# Supplementary Note: Substitutions in a Minibinder Against a MarR-Family Regulator

The target is a DNA-binding transcriptional regulator of the MarR family, from Bacillota.

Target sequence: MENIYEELGKWISLIYRQFQIYINNELKDLNITSSEYIFLIKLYENKELNQEKLSSMYYIDKALTARSLKKLERKGYIKRYKDEDDKRAYRICVTNKALSIKSRIDGALNSWDKIISVNISNDEIKEVSRVLKDMSLRALEKSNDKK

Starting minibinder, the first incumbent: GLEELFSEFEDIVLQELPEAVVDVHELENAVFADDPDPEEIERVVRRLRGFPLSPEAREAFRRALEEAADDERLSFLAEFAEQLQ

The predicted pose of the binder on its target:
Amino acid sequence: MENIYEELGKWISLIYRQFQIYINNELKDLNITSSEYIFLIKLYENKELNQEKLSSMYYIDKALTARSLKKLERKGYIKRYKDEDDKRAYRICVTNKALSIKSRIDGALNSWDKIISVNISNDEIKEVSRVLKDMSLRALEKSNDKK
Amino acid sequence: GLEELFSEFEDIVLQELPEAVVDVHELENAVFADDPDPEEIERVVRRLRGFPLSPEAREAFRRALEEAADDERLSFLAEFAEQLQ
Repeated sequence: MENIYEELGKWISLIYRQFQIYINNELKDLNITSSEYIFLIKLYENKELNQEKLSSMYYIDKALTARSLKKLERKGYIKRYKDEDDKRAYRICVTNKALSIKSRIDGALNSWDKIISVNISNDEIKEVSRVLKDMSLRALEKSNDKK
Repeated sequence: GLEELFSEFEDIVLQELPEAVVDVHELENAVFADDPDPEEIERVVRRLRGFPLSPEAREAFRRALEEAADDERLSFLAEFAEQLQ
């Protein structure tokens, strides 16, 4: 019996793990890990976000988000301050140090995309991107059923 | 505290052995879970031991495990910490 869903999960997991290793190698001189860079990406797009919104945007648990943000703050890449209206909430913004490395992070991500798409046509990449997005939305619907 | 010990371990591993950072995060996340799973944690600890950790990285690992073992649910980590000396 052939189970294509076991093969699908295998390839998704392999690509993701190799991507994390790649990011850790590419950004080590900046002391940024694969678990940290992703919050900088969202903050570059938005001037200021609260910590709970960052957690929900990436569907990452709140405690993991808080630990990653503490590490970025210690490294000088973000500033956090308590929300005056909600004392359990934090407002997050990037520092000039983080802005100065944006092109390094963008470059690493673009290079990765080119690496994994070698010998794959633009049309195929477009379809794979659409399919992966649809699968991601189905996975998110499952985890968001209730709580 | 334990968070600082994991951060120290992570910082050293990132500079010396970036491919292992993923496993450091996996251990950290498993240790800080609301209901830690000892079997999952042991699997990650054994995997991390398989990396060629420098003496500095090994000591940071040992200190993190020793501190984590203060939680009685994770007391088995004390033996792993001893093995890293």

Every structure, contact and outcome below is computed from predicted models; none is measured.

## Glu28 and Phe32, facing Arg67

Round 1 makes Glu28Gln/Phe32Thr on helix 2 of the binder, and the pair comes out far behind the incumbent in the prediction. In the incumbent, Glu28 forms salt bridges with the target's Arg67 and Lys71, while Phe32 packs against Arg67. Gln28 still lies against Arg67 but has no charge to offer, and Thr32 replaces the aromatic contact with a hydrogen bond to the same arginine. The lost negative charge probably matters on so basic a surface, though the two changes are not separated. The incumbent stays.

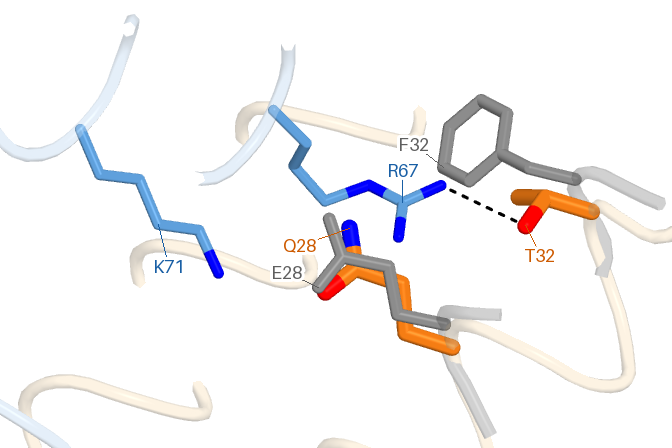
Close-up of Glu28Gln/Phe32Thr with target residues Arg67 and Lys71; old side chains are gray, new ones orange and the target blue. In every panel, a dashed line is a polar contact in that particular model; the text goes by what most predictions agree on, which may be fewer bonds.

## Leu14, Asp23 and His25, from Asn24 to Arg17

Round 2 combines Leu14Tyr on helix 1 with Asp23Trp on helix 2, and is predicted to diminish binding by a large margin. Leu14 normally nestles among target residues Asn24, Lys28, Asn31 and Thr33, and Asp23 pairs with Arg17. The variant's placement is too uncertain for new contacts to be read. Tyrosine is bulkier than leucine and tryptophan cannot replace aspartate's charge, so either change could plausibly hurt. The incumbent is kept.

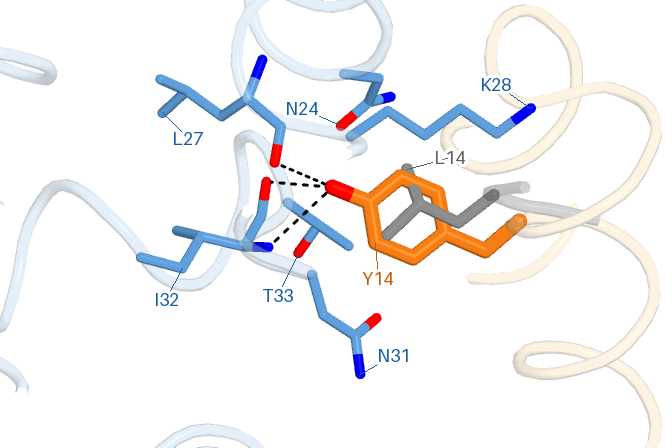
Close-up of Leu14Tyr with target residues Asn24, Leu27, Lys28, Asn31, Ile32 and Thr33.

Round 3 pairs Asp23Gln with His25Leu, both on helix 2, and scores far below the incumbent in the prediction. Asp23 again gives up its salt bridge partner, Arg17. His25, which packs against the target's Thr33 and hydrogen-bonds to Ser35, becomes a side chain that cannot hydrogen-bond. The model does not settle on a reliable arrangement, so these are contacts put at risk, not observed losses. Glutamine's lack of charge is one likely contributor. The incumbent carries on unchanged.

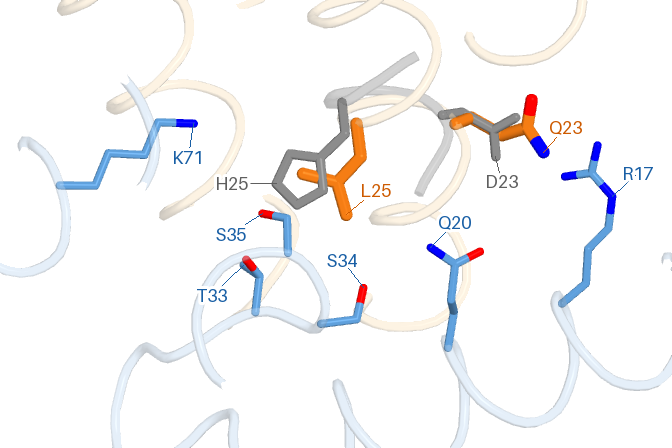
Close-up of Asp23Gln/His25Leu with target residues Arg17, Gln20, Thr33, Ser34, Ser35 and Lys71.

Round 4 introduces Glu3Tyr/Leu14Ala on helix 1, and the modelled interface deteriorates greatly. Tyr3 leaves Arg67 and Lys70, the latter a salt bridge partner of Glu3, and rests on the target's Ala63 instead. Ala14 makes only slight contact with Lys28 and Thr33. Glu10 gains hydrogen bonds to Thr33 and Ser35 and a salt bridge with Arg67, but the binder also loses His25's packing on Thr33 and Glu28's bridge to Lys71. Alanine is probably too small to fill leucine's place, although Glu3Tyr may share the blame. The variant is dropped.

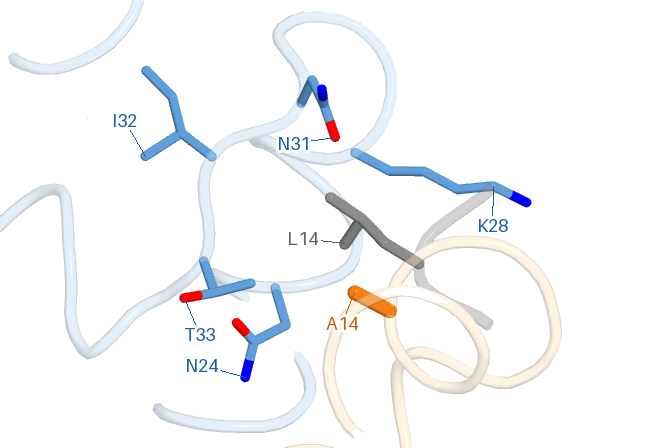
Close-up of Leu14Ala with target residues Asn24, Lys28, Asn31, Ile32 and Thr33.

## Glu10, Glu19 and Phe32, around the edges

Round 5 tries Glu10Asp on helix 1 with Glu19Arg on helix 2, and comes out plainly behind in the prediction. Asp10 keeps the salt bridge with the target's Lys71, and also the unfavorable proximity to Glu36, but no longer packs on Thr33 or Lys71. Arg19 packs on Ile21, where Glu19 only grazes Arg17 and Ile21. Aspartate's shorter side chain may explain the lost packing; the pair does not show how much Arg19 contributes. The incumbent remains.

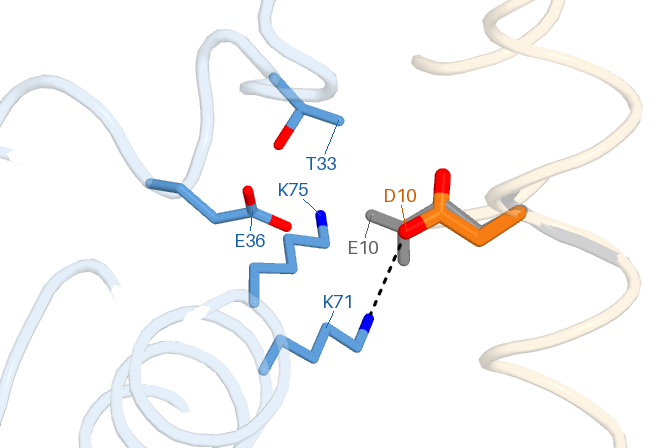
Close-up of Glu10Asp with target residues Thr33, Glu36, Lys71 and Lys75.

Round 6 joins Glu19His to Phe32Trp, both on helix 2, and is predicted to diminish binding, again by a plain margin. Trp32 still packs on the target's Arg67, as Phe32 does. His19 has only a faint contact with Ile21, and the equally faint one with Arg17 is gone. These small differences do not account for the result. The incumbent is retained.

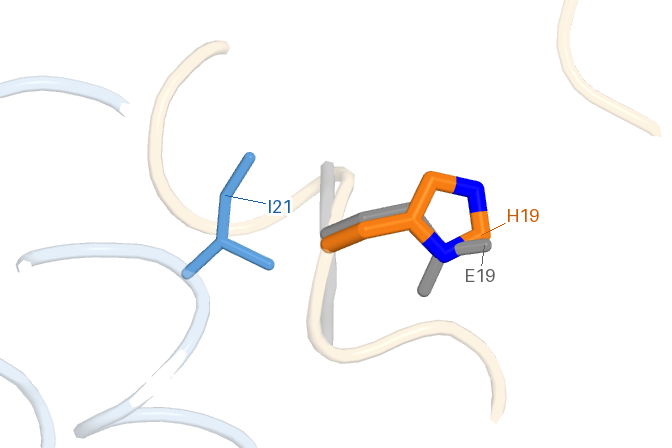
Close-up of Glu19His with target residue Ile21.

## Glu3 and the Val21–Val22 face

Round 7 places Glu3Pro on helix 1 and Val21Asp on helix 2, and scores far below the incumbent in the prediction. Glu3 packs on the target's Arg67 and bridges to Lys70; Val21 packs on Asn24 and Thr33. No dependable contacts can be read for the variant. Proline removes the charge at position 3, while aspartate puts a charge where a small hydrophobic side chain had been packing, a likely penalty. The variant is set aside.

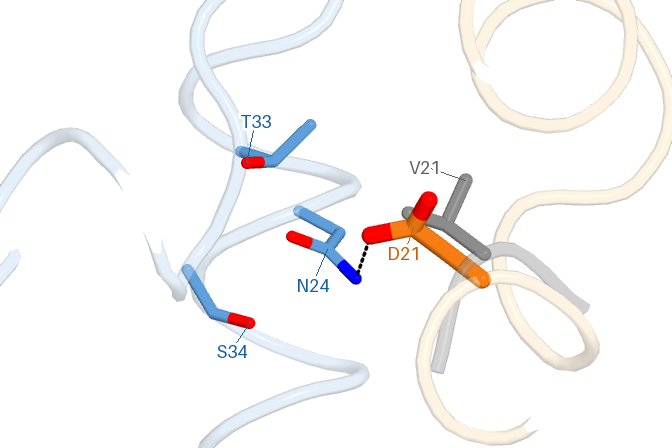
Close-up of Val21Asp with target residues Asn24, Thr33 and Ser34.

Round 8 returns to helix 1 with Glu3Tyr/Leu14Asp, and the modelled interface deteriorates greatly. Both the charged contact at position 3 and the hydrophobic one at position 14 are altered, and the prediction gives no trustworthy replacement for either. A charged aspartate is probably a poor substitute for leucine's packing, even with the target's Lys28 nearby. The incumbent holds.

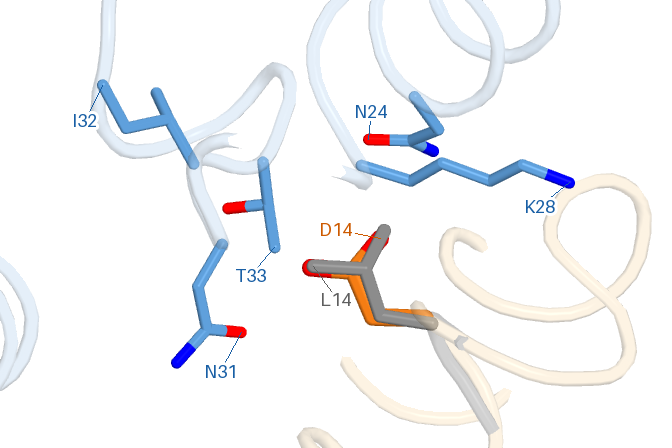
Close-up of Leu14Asp, laid onto the earlier design's pose, with target residues Asn24, Lys28, Asn31, Ile32 and Thr33.

Round 9 makes Val21Ile/His25Asp on helix 2, and comes out far behind in the prediction. Ile21 preserves the packing on the target's Asn24 and Thr33. Asp25 keeps the hydrogen bond to Ser35 but loses the contact with Thr33, and Glu10 no longer packs on Lys71. Those losses point toward His25Asp, but they seem modest beside so large a drop, and the pair leaves the cause open. The incumbent stands.

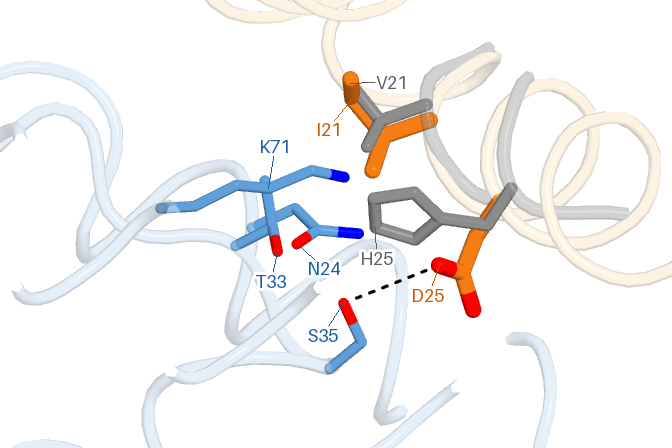
Close-up of Val21Ile/His25Asp with target residues Asn24, Thr33, Ser35 and Lys71.

Round 10 sets Glu19Leu beside Val22Tyr on helix 2, and is predicted to diminish binding strongly. Val22 packs on the target's Gln20, whereas Glu19 barely meets the surface. The variant has no reliable pose from which to read contacts. Tyrosine's extra bulk may not fit in valine's place, but Leu19 cannot be excluded as a cause. The incumbent is unchanged.

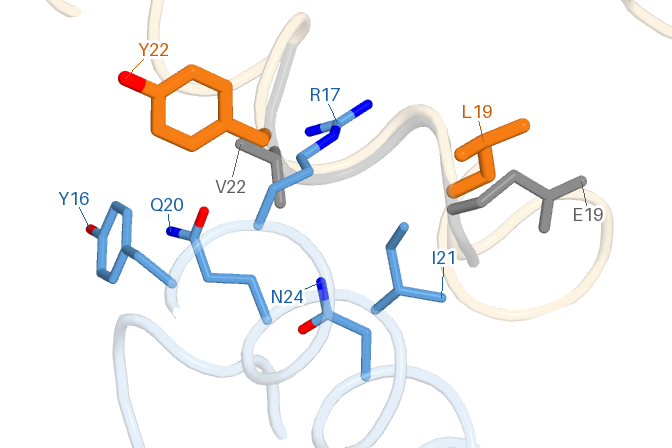
Close-up of Glu19Leu/Val22Tyr with target residues Tyr16, Arg17, Gln20, Ile21 and Asn24.

Round 11 applies Glu3Gln on helix 1 and Glu28Leu on helix 2, and scores far below the incumbent in the prediction. Together the two glutamates bridge to the target's Lys70, Arg67 and Lys71. Both replacements are uncharged, and the model finds no convincing placement for them. Removing two negative charges from a basic patch is the likely problem. The incumbent continues.

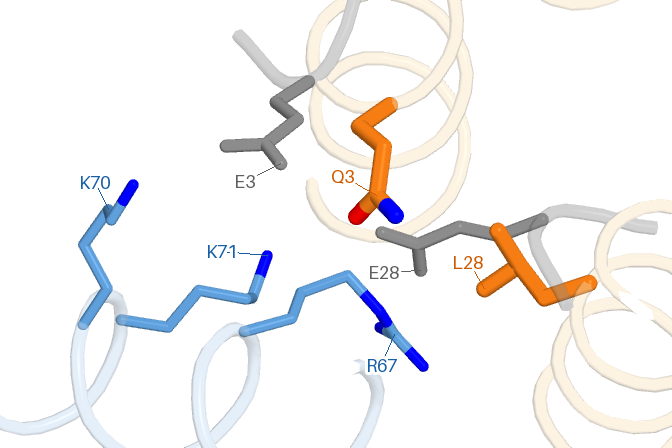
Close-up of Glu3Gln/Glu28Leu with target residues Arg67, Lys70 and Lys71.

## Ser7 and Asp11, along the basic helix

Round 12 brings Ser7Phe/Asp11Gln to helix 1, and comes out plainly ahead in the prediction. Ser7 hardly meets the target's Lys71 and Arg74; Phe7 packs on both, and on Lys75. Gln11 exchanges Asp11's salt bridge with Arg74 for a hydrogen bond to Asn31. Elsewhere, Glu4 now bridges to Arg74 and Glu26 to Arg17. The larger aromatic surface at position 7 probably helps, but the pair is not separated. Both substitutions are carried forward in the new incumbent.

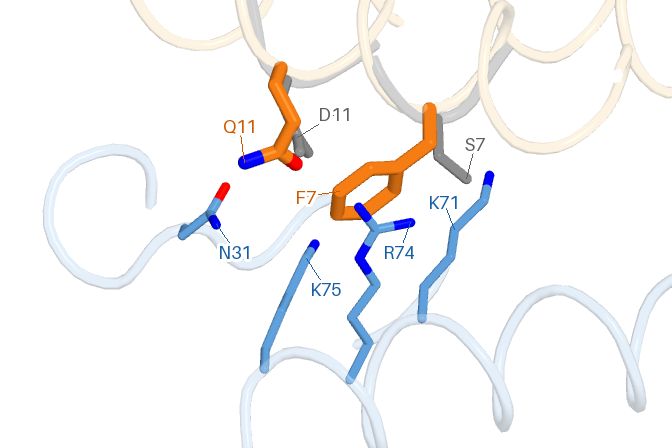
Close-up of Ser7Phe/Asp11Gln with target residues Asn31, Lys71, Arg74 and Lys75.

## Glu10, Gln15, Pro18 and the start of helix 1

Round 13 adds Glu10Pro on helix 1 and Phe32Tyr on helix 2, and the modelled interface deteriorates greatly. Glu10 bridges to the target's Lys71 and packs there and on Thr33; Phe32 packs on Arg67. No new contacts can be trusted. Proline carries no charge and tends to disrupt a helix, so it is a plausible culprit, though Tyr32 is untested alone. The round 12 design remains the incumbent.

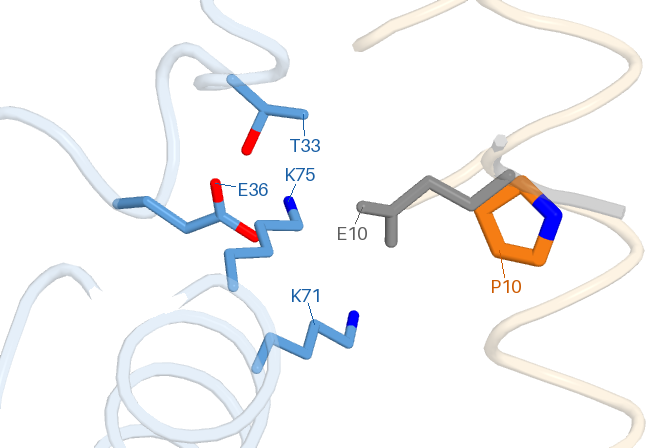
Close-up of Glu10Pro, laid onto the earlier design's pose, with target residues Thr33, Glu36, Lys71 and Lys75.

Round 14 tests Gln15Asp on helix 1 with Pro18Met on helix 2, and is predicted to diminish binding by a large margin. Gln15's side chain hydrogen-bonds to the backbone of the target's Lys28, and Pro18 packs on Asn24 and Asn25. The variant's pose is too uncertain to show what replaces them. Aspartate is shorter than glutamine and may not keep that hydrogen bond; Met18 could also contribute. The incumbent stays in place.

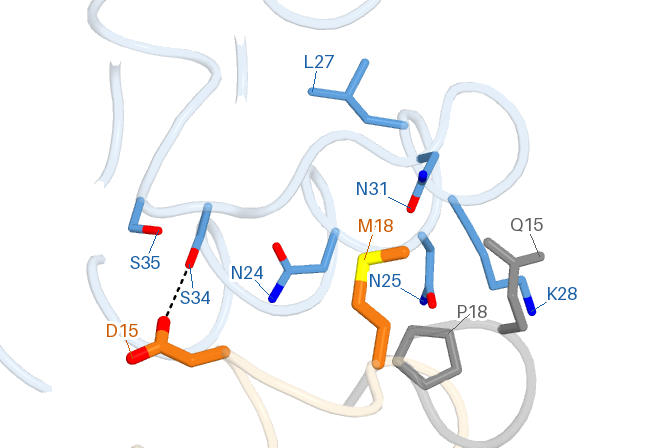
Close-up of Gln15Asp/Pro18Met with target residues Asn24, Asn25, Leu27, Lys28, Asn31, Ser34 and Ser35.

Round 15 introduces Glu3Arg/Glu4Ala on helix 1, and scores far below the incumbent in the prediction. Glu3 bridges to the target's Lys70 and Glu4 to Arg74. Arg3 would face positive charge with positive charge, and Ala4 has none to offer, so electrostatics probably work against the pair. The model provides no reliable contacts to test that reading. The incumbent is kept.

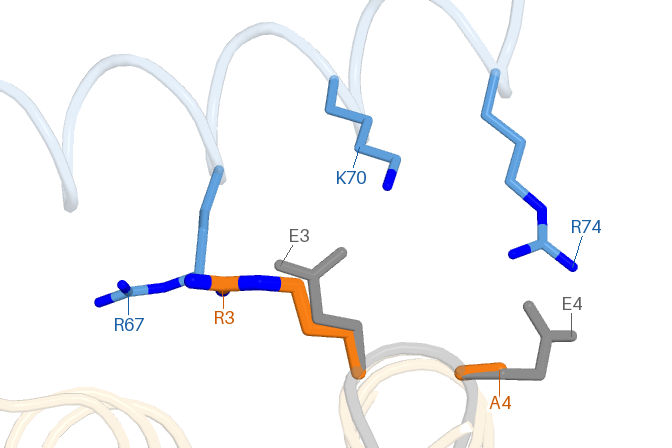
Close-up of Glu3Arg/Glu4Ala, laid onto the earlier design's pose, with target residues Arg67, Lys70 and Arg74.

## Glu4 and Glu19, at Arg74 and Asn25

Round 16 combines Glu4Asp on helix 1 with Glu19Asn on helix 2, and is predicted to boost binding by a plain margin. Asp4 retains the salt bridge with the target's Arg74. Asn19 forms a hydrogen bond to Asn25, where Glu19 only brushes Ile21 and Asn25. That added polar contact may explain the gain, but the two substitutions are tested only together. Both enter the incumbent.

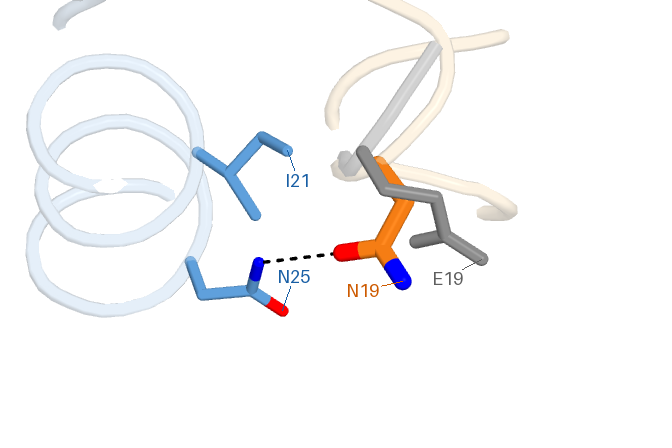
Close-up of Glu19Asn with target residues Ile21 and Asn25.

The overall best is therefore the round 16 design, carrying Glu4Asp/Ser7Phe/Asp11Gln/Glu19Asn and predicted to be plainly better than the start.

Best design: GLEDLFFEFEQIVLQELPNAVVDVHELENAVFADDPDPEEIERVVRRLRGFPLSPEAREAFRRALEEAADDERLSFLAEFAEQLQ

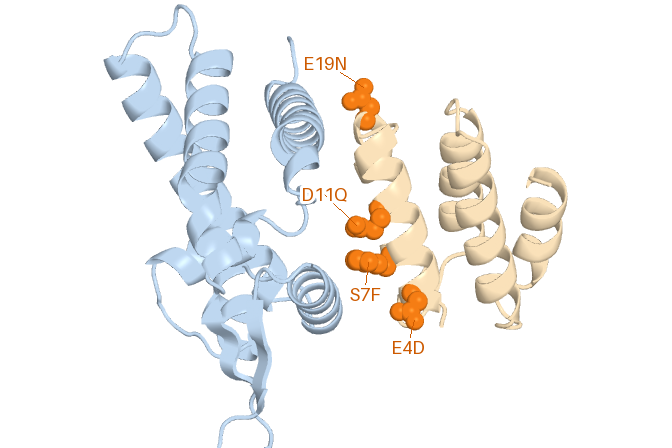
The whole final complex, with the target pale blue, the binder pale orange and the side chains that differ from the start shown as orange spheres.

## What this target wants from a binder

The predictions favor acidic side chains against the target's basic residues: Glu3 at Lys70, Asp4 at Arg74, Glu10 at Lys71 and Lys75, Asp23 and Glu26 at Arg17, and Glu28 at Arg67 and Lys71. Every tested replacement of Glu3, Glu10, Asp23 or Glu28 falls behind, even the charge-preserving Glu10Asp, but always alongside another change. Charge is not needed everywhere: Asp11Gln belongs to a winning pair.

Between the charges, the predictions favor hydrophobic contacts: Leu14 among Asn24, Lys28, Asn31 and Thr33, Val21 on Asn24 and Thr33, Val22 on Gln20, and the aromatics Phe7 on Lys71, Arg74 and Lys75 and Phe32 on Arg67. Tyrosine, alanine and aspartate all accompany large losses at position 14. At position 32, even the aromatic replacements sit in losing pairs, so phenylalanine is the safer choice, not a proven requirement.

Polar side chains suit the Asn25–Asn31 stretch, with Asn19 at Asn25, Gln15 at the Lys28 backbone and Gln11 at Asn31. Pro18 and His25 are also best left alone on present evidence. The main things to avoid are stripping acidic groups from the basic surface, adding positive charge at position 3, and putting charge or ill-fitting bulk into the hydrophobic contacts. Because every round changes two residues, these remain predicted preferences, and single substitutions would be needed to assign each effect.